How do you grip a protein surface where acidic side chains, small polar groups and hydrophobic patches lie side by side on loops and strands? That was the problem facing an antibody Fv directed at a Pseudomonadota lipoprotein with the Yx(FWY)xxD motif. Nothing here was measured; every structure and every effect is a prediction.

The target sequence: MRKLTLATVLSMLISAPLFAAPAMTGDSTKGEILTDAQGMSLYTFDKDSNGLSACYDACAQNWPPLLAEAGAEADGDFAISERSDGGLQWTYKGAPLYGFVKDQQAGDITGDGVKDVWHLARP

The starting Fv: VH: EVQLVQSGAEVKKPGSSVKVSCKASGGTLSLSDISWVRQAPGQGLEWMGVIILILGIINYAQKFQGRVTITADESTSTAYMELSSLRSEDTAVYYCARRDLIKERRVSWGQGTLVTVSS VL: NFMLTQPHSVSESPGKTVTISCTRSSGDIRYFYVQWYQQRPGSAPTTVIYETRKRPSGVPDRFSGSIDSSSNSASLTISGLKTEDEADYYCQSAGSSNFKRVFGGGTKLTVL

Folding the sequences together gives this model.
């Protein structure tokens, strides 16, 4: 529940554990994108399929997965995918989400179009 | 429900090889991972390796590296584990364990294959 | 590289509740799923909990899974114990090295 919904219908809500939203919507010079909680851009990888990451080793060192906690549940378009190495990763509309190590500050979008297979994650 | 049926028990001599099969029925291997796990008499479960077909990944536990080969034949929905240079301490029940990678990720177990290594 | 540590045995009376622990030696357990397997003598393991908290179809709701981040451990809780619950129980998790899958040493549950 976000604070901006002060008059929200809490009567349909919920004593279940709250987990922080894994991603937010942010603006960029290329339009609206998904960001992590620190405002850093998130990306998708075209070689992923069926909600499964294909990005390991050196790939994952450059494109760190957006980690998820085991207690987290699917919420709207967000879900959890277990990476083949066992780490838990957030997906958005079935696509695993990543950061990019060359982005140095919020608003950086330097991963978009890399090798024609990395794209900004969009709402 | 996917069922896993393994090949029958084997008696082997030291220094030889064994190849255990694991056939999946009621499902496919392409969207699953297959682990091989063994259990020596009176002992716990020991992971040997995994094959993840959709990713083209095959990885082995360090203990078995160089002696174990894990393969799969998607056309017959069958996974295989071959263990070479058998020793008496390789006497164990060998299990295949399959996990669907997409839908339900619960692990299904084969019935086990007893391999006895004796002179 | 990590280990999963379980108690060697636990016992409890029928109708009572037992909790079996599984402590992860390194890596934050919050970021990895834990599976629990039941094995009766002479039988293959069967899954009673997967993805830390989920029960397969056919597993009674008296089986539950949880984690405790402060102790870096998972727990299998079995309430309303029945004599049929007497078995060996293994936890299992994964880590980033070599796609390794790790089993705990197993816990023998005795229902007295």

Binder residues carry HC or LC, for heavy or light chain, and numbering runs sequentially along each chain rather than by an antibody scheme. Initially, the HC loops covered target N50, L52 and A54 and made a salt bridge with E82, while the LC loops mainly met target L67 to A70 and S84 to L88. Each variant was built on, and compared with, the best design so far, which I will call the reference.

## LC F99L

With LC F99L, in CDR-L3, predicted binding was reduced. The phenylalanine had rested against target Y56, S84 and D85. Leucine could not be placed reliably, so lost ring packing is only a possible explanation.

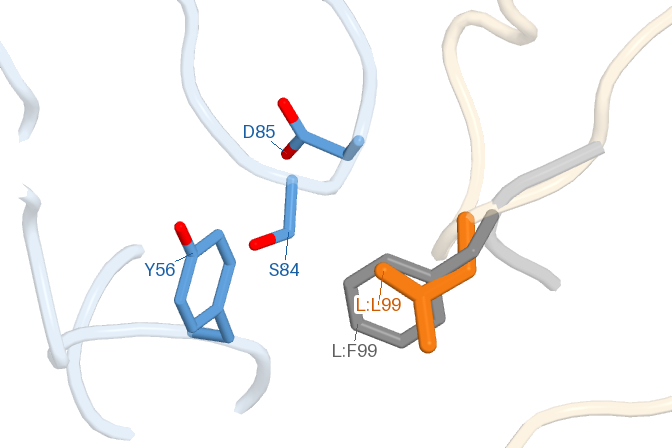
LC F99L beside target Y56, S84 and D85, with the old side chain gray, the new one orange and target residues blue. Only one of the repeated predictions is pictured each time, with dashes for its possible hydrogen bonds; some don't hold up in repeat predictions, and the text doesn't count them.

## HC L55H

HC L55H, in CDR-H2, improved predicted binding and entered the reference. Leucine had packed against target A54; histidine kept that contact, reached Y56 and hydrogen-bonded to the S53 backbone. A ring that both packs and bonds apparently outweighed two losses: HC I54 against target L52, and a backbone hydrogen bond between LC Y31 and target L88.

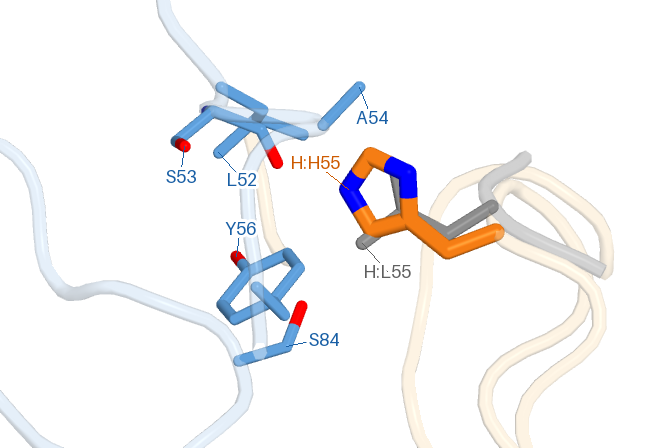
HC L55H with target L52, S53, A54 and Y56.

## HC I57Q

Nearby in CDR-H2, HC I57Q underperformed in silico. Isoleucine had only grazed target S84, and glutamine found no lasting partner, while HC I54 regained target L52. These contacts do not readily explain the result.

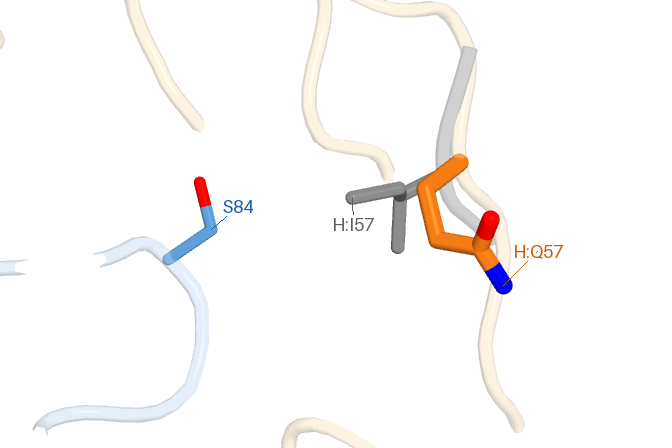
HC I57Q near target S84.

## LC F99I and LC R101Y

The CDR-L3 pair LC F99I and LC R101Y was predicted to bind far worse. Phenylalanine had covered target Y56, S84 and D85, and arginine had hydrogen-bonded to the S84 backbone. Neither replacement could be modelled with confidence, and their effects cannot be separated here.

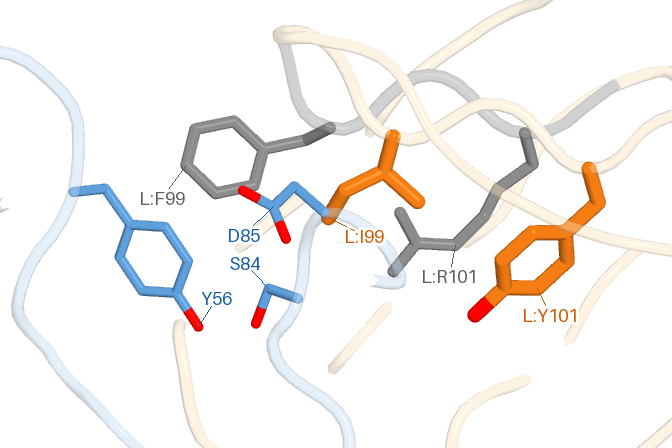
LC F99I and LC R101Y with target Y56, S84 and D85.

## LC T52W

For LC T52W, in CDR-L2, the predicted effect was negative. Threonine had just brushed target A70, whereas tryptophan lay against G71 and L88. LC R30 and LC Y31 gained packing on target A70, but the former lost its E69 salt bridge and A70 backbone hydrogen bond, and the latter lost A68. The bulk seems to have traded polar bonds for less useful packing.

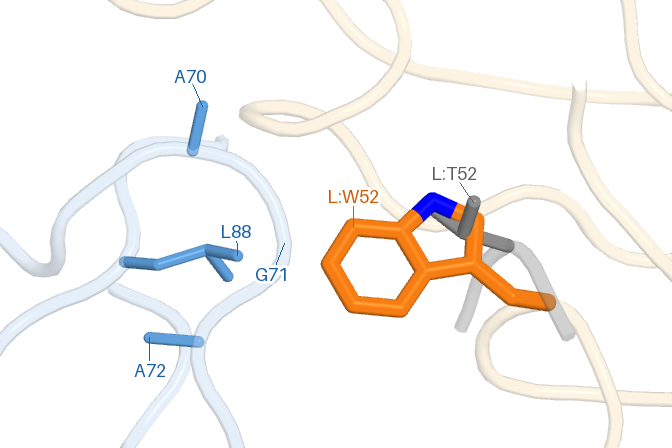
LC T52W with target A70, G71, A72 and L88.

## HC I52L and LC R30K

Predicted affinity decreased with HC I52L in CDR-H2 and LC R30K in CDR-L1. Leucine still met target S84, and lysine kept the E69 salt bridge and A70 backbone bond while adding packing on E69. Elsewhere, HC L31 gained target N50 and LC Y31 lost target A68. No clear cause emerged.

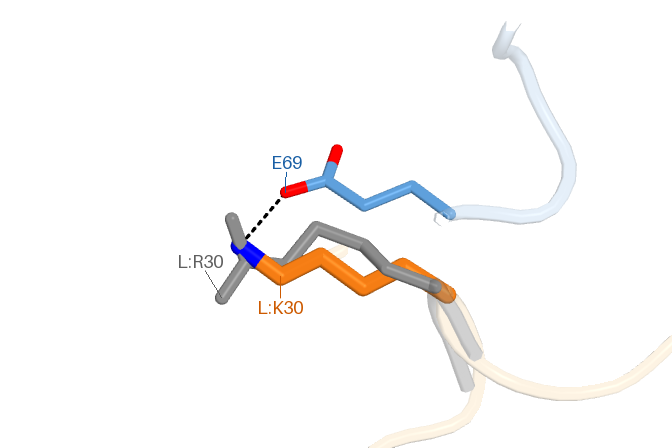
LC R30K beside target E69.

## HC I102H and LC S96H

Combining HC I102H in CDR-H3 with LC S96H in CDR-L3 reduced predicted binding. Isoleucine had packed against target N50 and L52, and its replacement held neither; LC position 96 stayed at the fringe of target D85. Losing that packing is a plausible, unisolated cause, despite new contacts from HC L31, HC H55 and HC I57 to target N50, S53 and Y56, respectively.

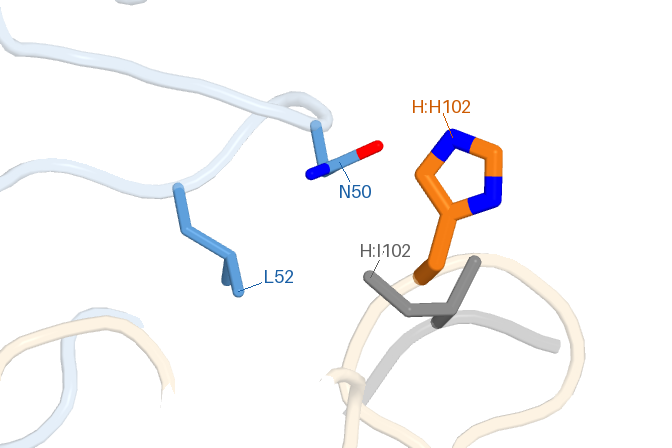
HC I102H with target N50 and L52.

## HC R99K and LC Y31W

HC R99K in CDR-H3 with LC Y31W in CDR-L1 outperformed the reference in silico, and both were carried forward. Lysine preserved the salt bridge to target E82. Tryptophan extended tyrosine's coverage of target A68 and E69 to L67. The broader ring may have helped, though neither edit was tested alone.

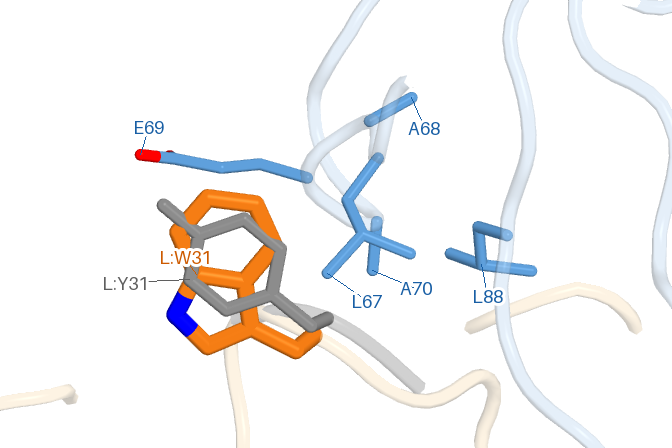
LC Y31W with target L67, A68, E69, A70 and L88.

## LC F99W

Back in CDR-L3, LC F99W was predicted to bind worse. Tryptophan touched target Y56, S84 and D85, just as phenylalanine had. The larger ring gained no partner, and the contacts leave the decline unexplained.

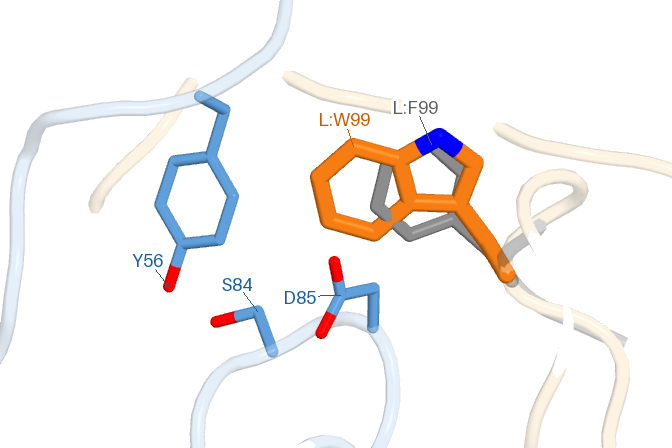
LC F99W with target Y56, S84 and D85, the old binder laid onto the new pose.

## LC G95L

Predicted affinity decreased sharply with LC G95L in CDR-L3. Glycine had skimmed target D85, G86 and G87; leucine skimmed only D85, although HC H55 gained a hydrogen bond to target S84. Perhaps the loop needed glycine's small size or backbone freedom.

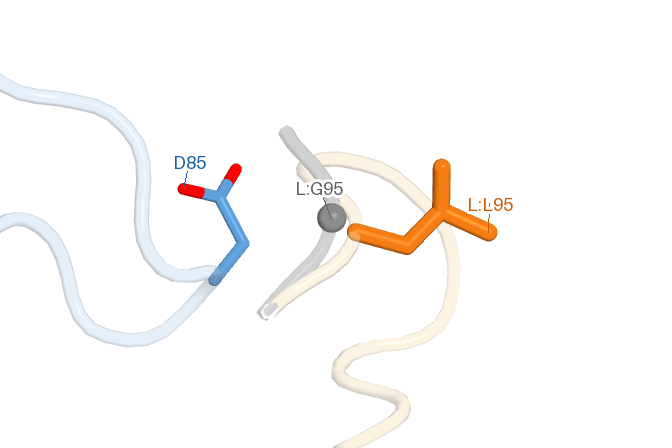
LC G95L near target D85.

## LC S96G

One residue along, LC S96G had a positive predicted effect and joined the reference. Serine and glycine both made only marginal contact with target D85, so the contacts offer no explanation. Glycine may have eased the turn of the loop.

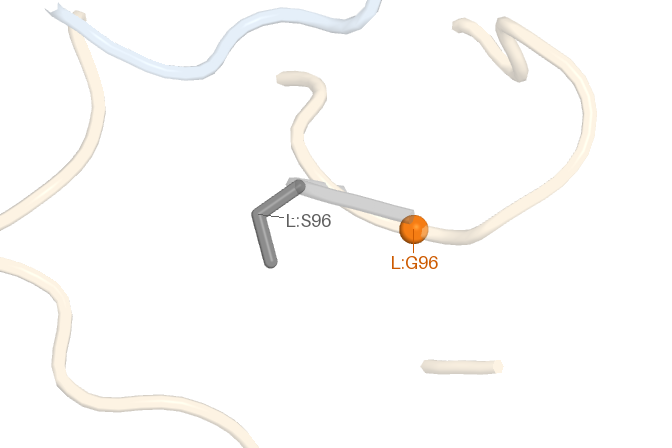
LC S96G, with the old binder laid onto the new pose and no target residue close enough to draw.

## HC R106F and LC F99R

Predicted binding was improved by HC R106F in CDR-H3 together with LC F99R in CDR-L3, and both were kept. HC position 106 had no stable target contact before or after. At LC 99, broad packing over target Y56, S84 and D85 gave way to packing and a hydrogen bond at S84, a polar partner suited to arginine. HC L31 and HC I54 also gained target N50, and HC R105 bonded to the target I80 backbone. Either edit could have contributed.

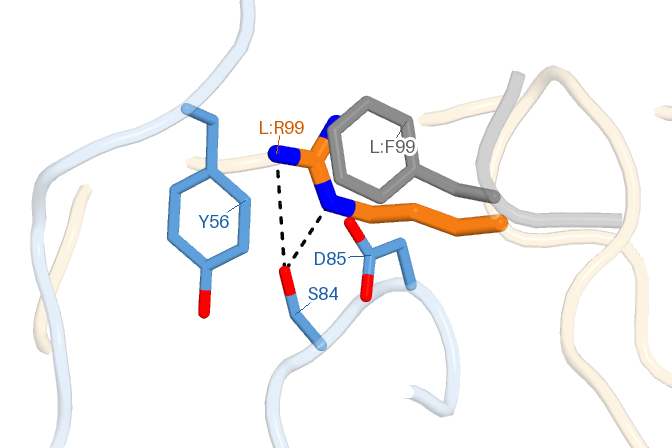
LC F99R with target Y56, S84 and D85.

## HC I54T and LC A94M

The variant with HC I54T in CDR-H2 and LC A94M in CDR-L3 underperformed in silico. Isoleucine had covered target N50 and L52; threonine scarcely reached L52. Methionine packed against target D85 and G86, which alanine had only brushed. Meanwhile, LC G95 and LC R101 lost their hydrogen bonds to the target backbone at D85 and S84, and HC H55 lost target L52. Both lost packing and crowding are plausible causes.

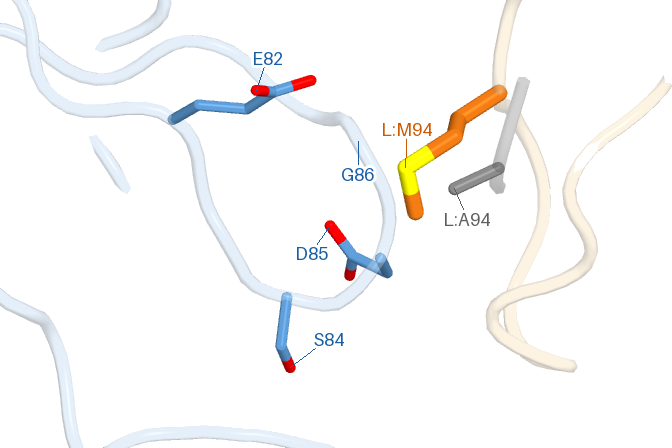
LC A94M with target E82, S84, D85 and G86.

## HC I54L

HC I54L, on its own, reduced predicted binding. Leucine retained target L52 but not N50, and neighbouring HC H55 lost L52. Since these side chains are isomers, shape probably mattered beyond hydrophobicity.

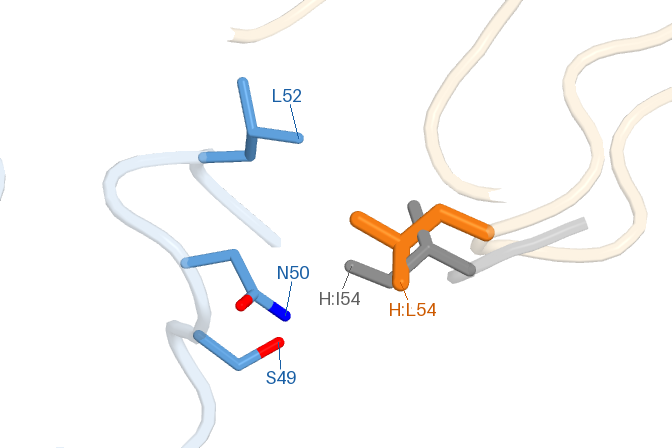
HC I54L with target S49, N50 and L52.

## HC H55P and LC R99F

Pairing HC H55P with the reversion LC R99F gave a negative predicted effect. Proline packed against target A54 and Y56 but lacked histidine's L52 contact and S53 backbone bond, having no hydrogen to donate. Phenylalanine recovered target Y56 and D85 while surrendering the S84 hydrogen bond. HC I54 also lost target N50 and L52, and HC R105 its bond to target I80. The missing hydrogen bonds may have mattered, but neither edit can be singled out.

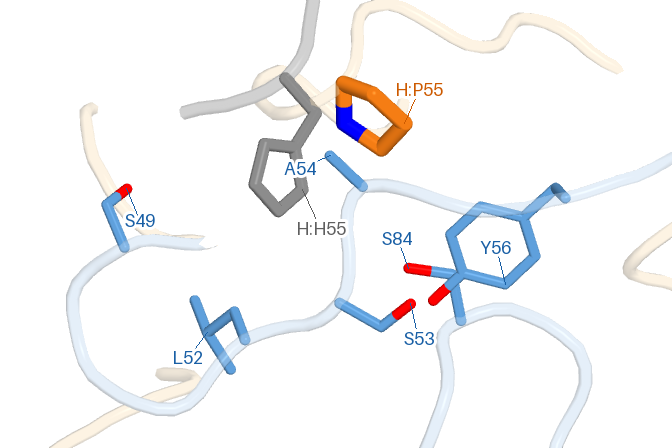
HC H55P with target L52, S53, A54 and Y56.

## LC R101L

With LC R101L, in CDR-L3, predicted binding was greatly reduced. Arginine's hydrogen bond to the target S84 backbone disappeared, and leucine made no persistent contact. LC R99 picked up bonds to the target backbone at R83 and S84, but HC I54 lost target N50, and HC H55 lost target L52 and its S53 bond. This suggests that the arginine helped seat both chains.

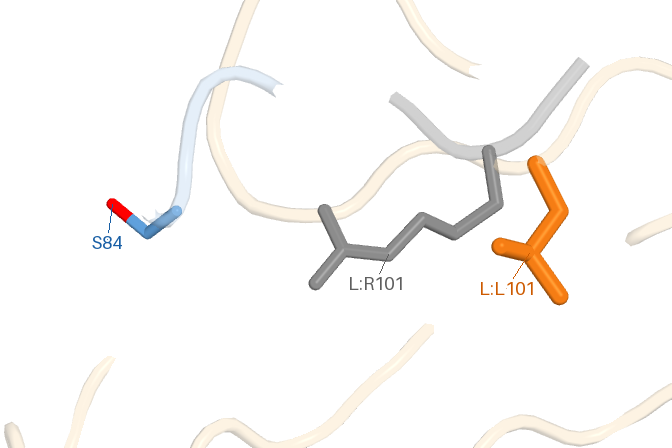
LC R101L near target S84.

## The overall best design

The best design carried HC L55H, R99K and R106F with LC Y31W, S96G and F99R. It was predicted to bind far better than the start, with a confidently modelled interface.

Its sequence: VH: EVQLVQSGAEVKKPGSSVKVSCKASGGTLSLSDISWVRQAPGQGLEWMGVIILIHGIINYAQKFQGRVTITADESTSTAYMELSSLRSEDTAVYYCARKDLIKERFVSWGQGTLVTVSS VL: NFMLTQPHSVSESPGKTVTISCTRSSGDIRWFYVQWYQQRPGSAPTTVIYETRKRPSGVPDRFSGSIDSSSNSASLTISGLKTEDEADYYCQSAGGSNRKRVFGGGTKLTVL

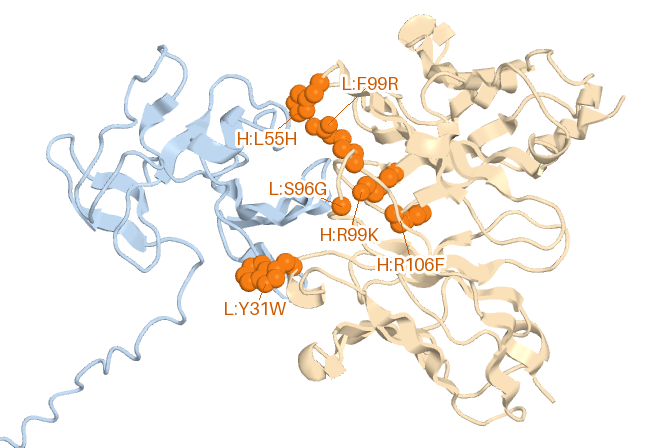
The whole final complex, with the target pale blue, the binder pale orange and side chains that differ from the start as orange spheres.

So what did this target want? Around target N50 and L52, the predictions favored aliphatic packing, supplied by HC L31, I54, L101 and I102, with HC H55 bonding to the target S53 backbone. Positive side chains met the acids: HC K99 at target E82, and LC R30 at target E69. Aromatic LC W31, F32 and Y33 covered target L67 to A70 and G86 to L88.

Around target S84 and D85, the predictions favored hydrogen-bonding arginines, most clearly at LC 101 and less certainly at LC 99, with glycines at LC 95 and 96. They disfavored added bulk at LC 52 and 95, and even the isomer leucine at HC 54. Above all, they argued against giving up hydrogen bonds to the target backbone in exchange for more hydrophobic surface.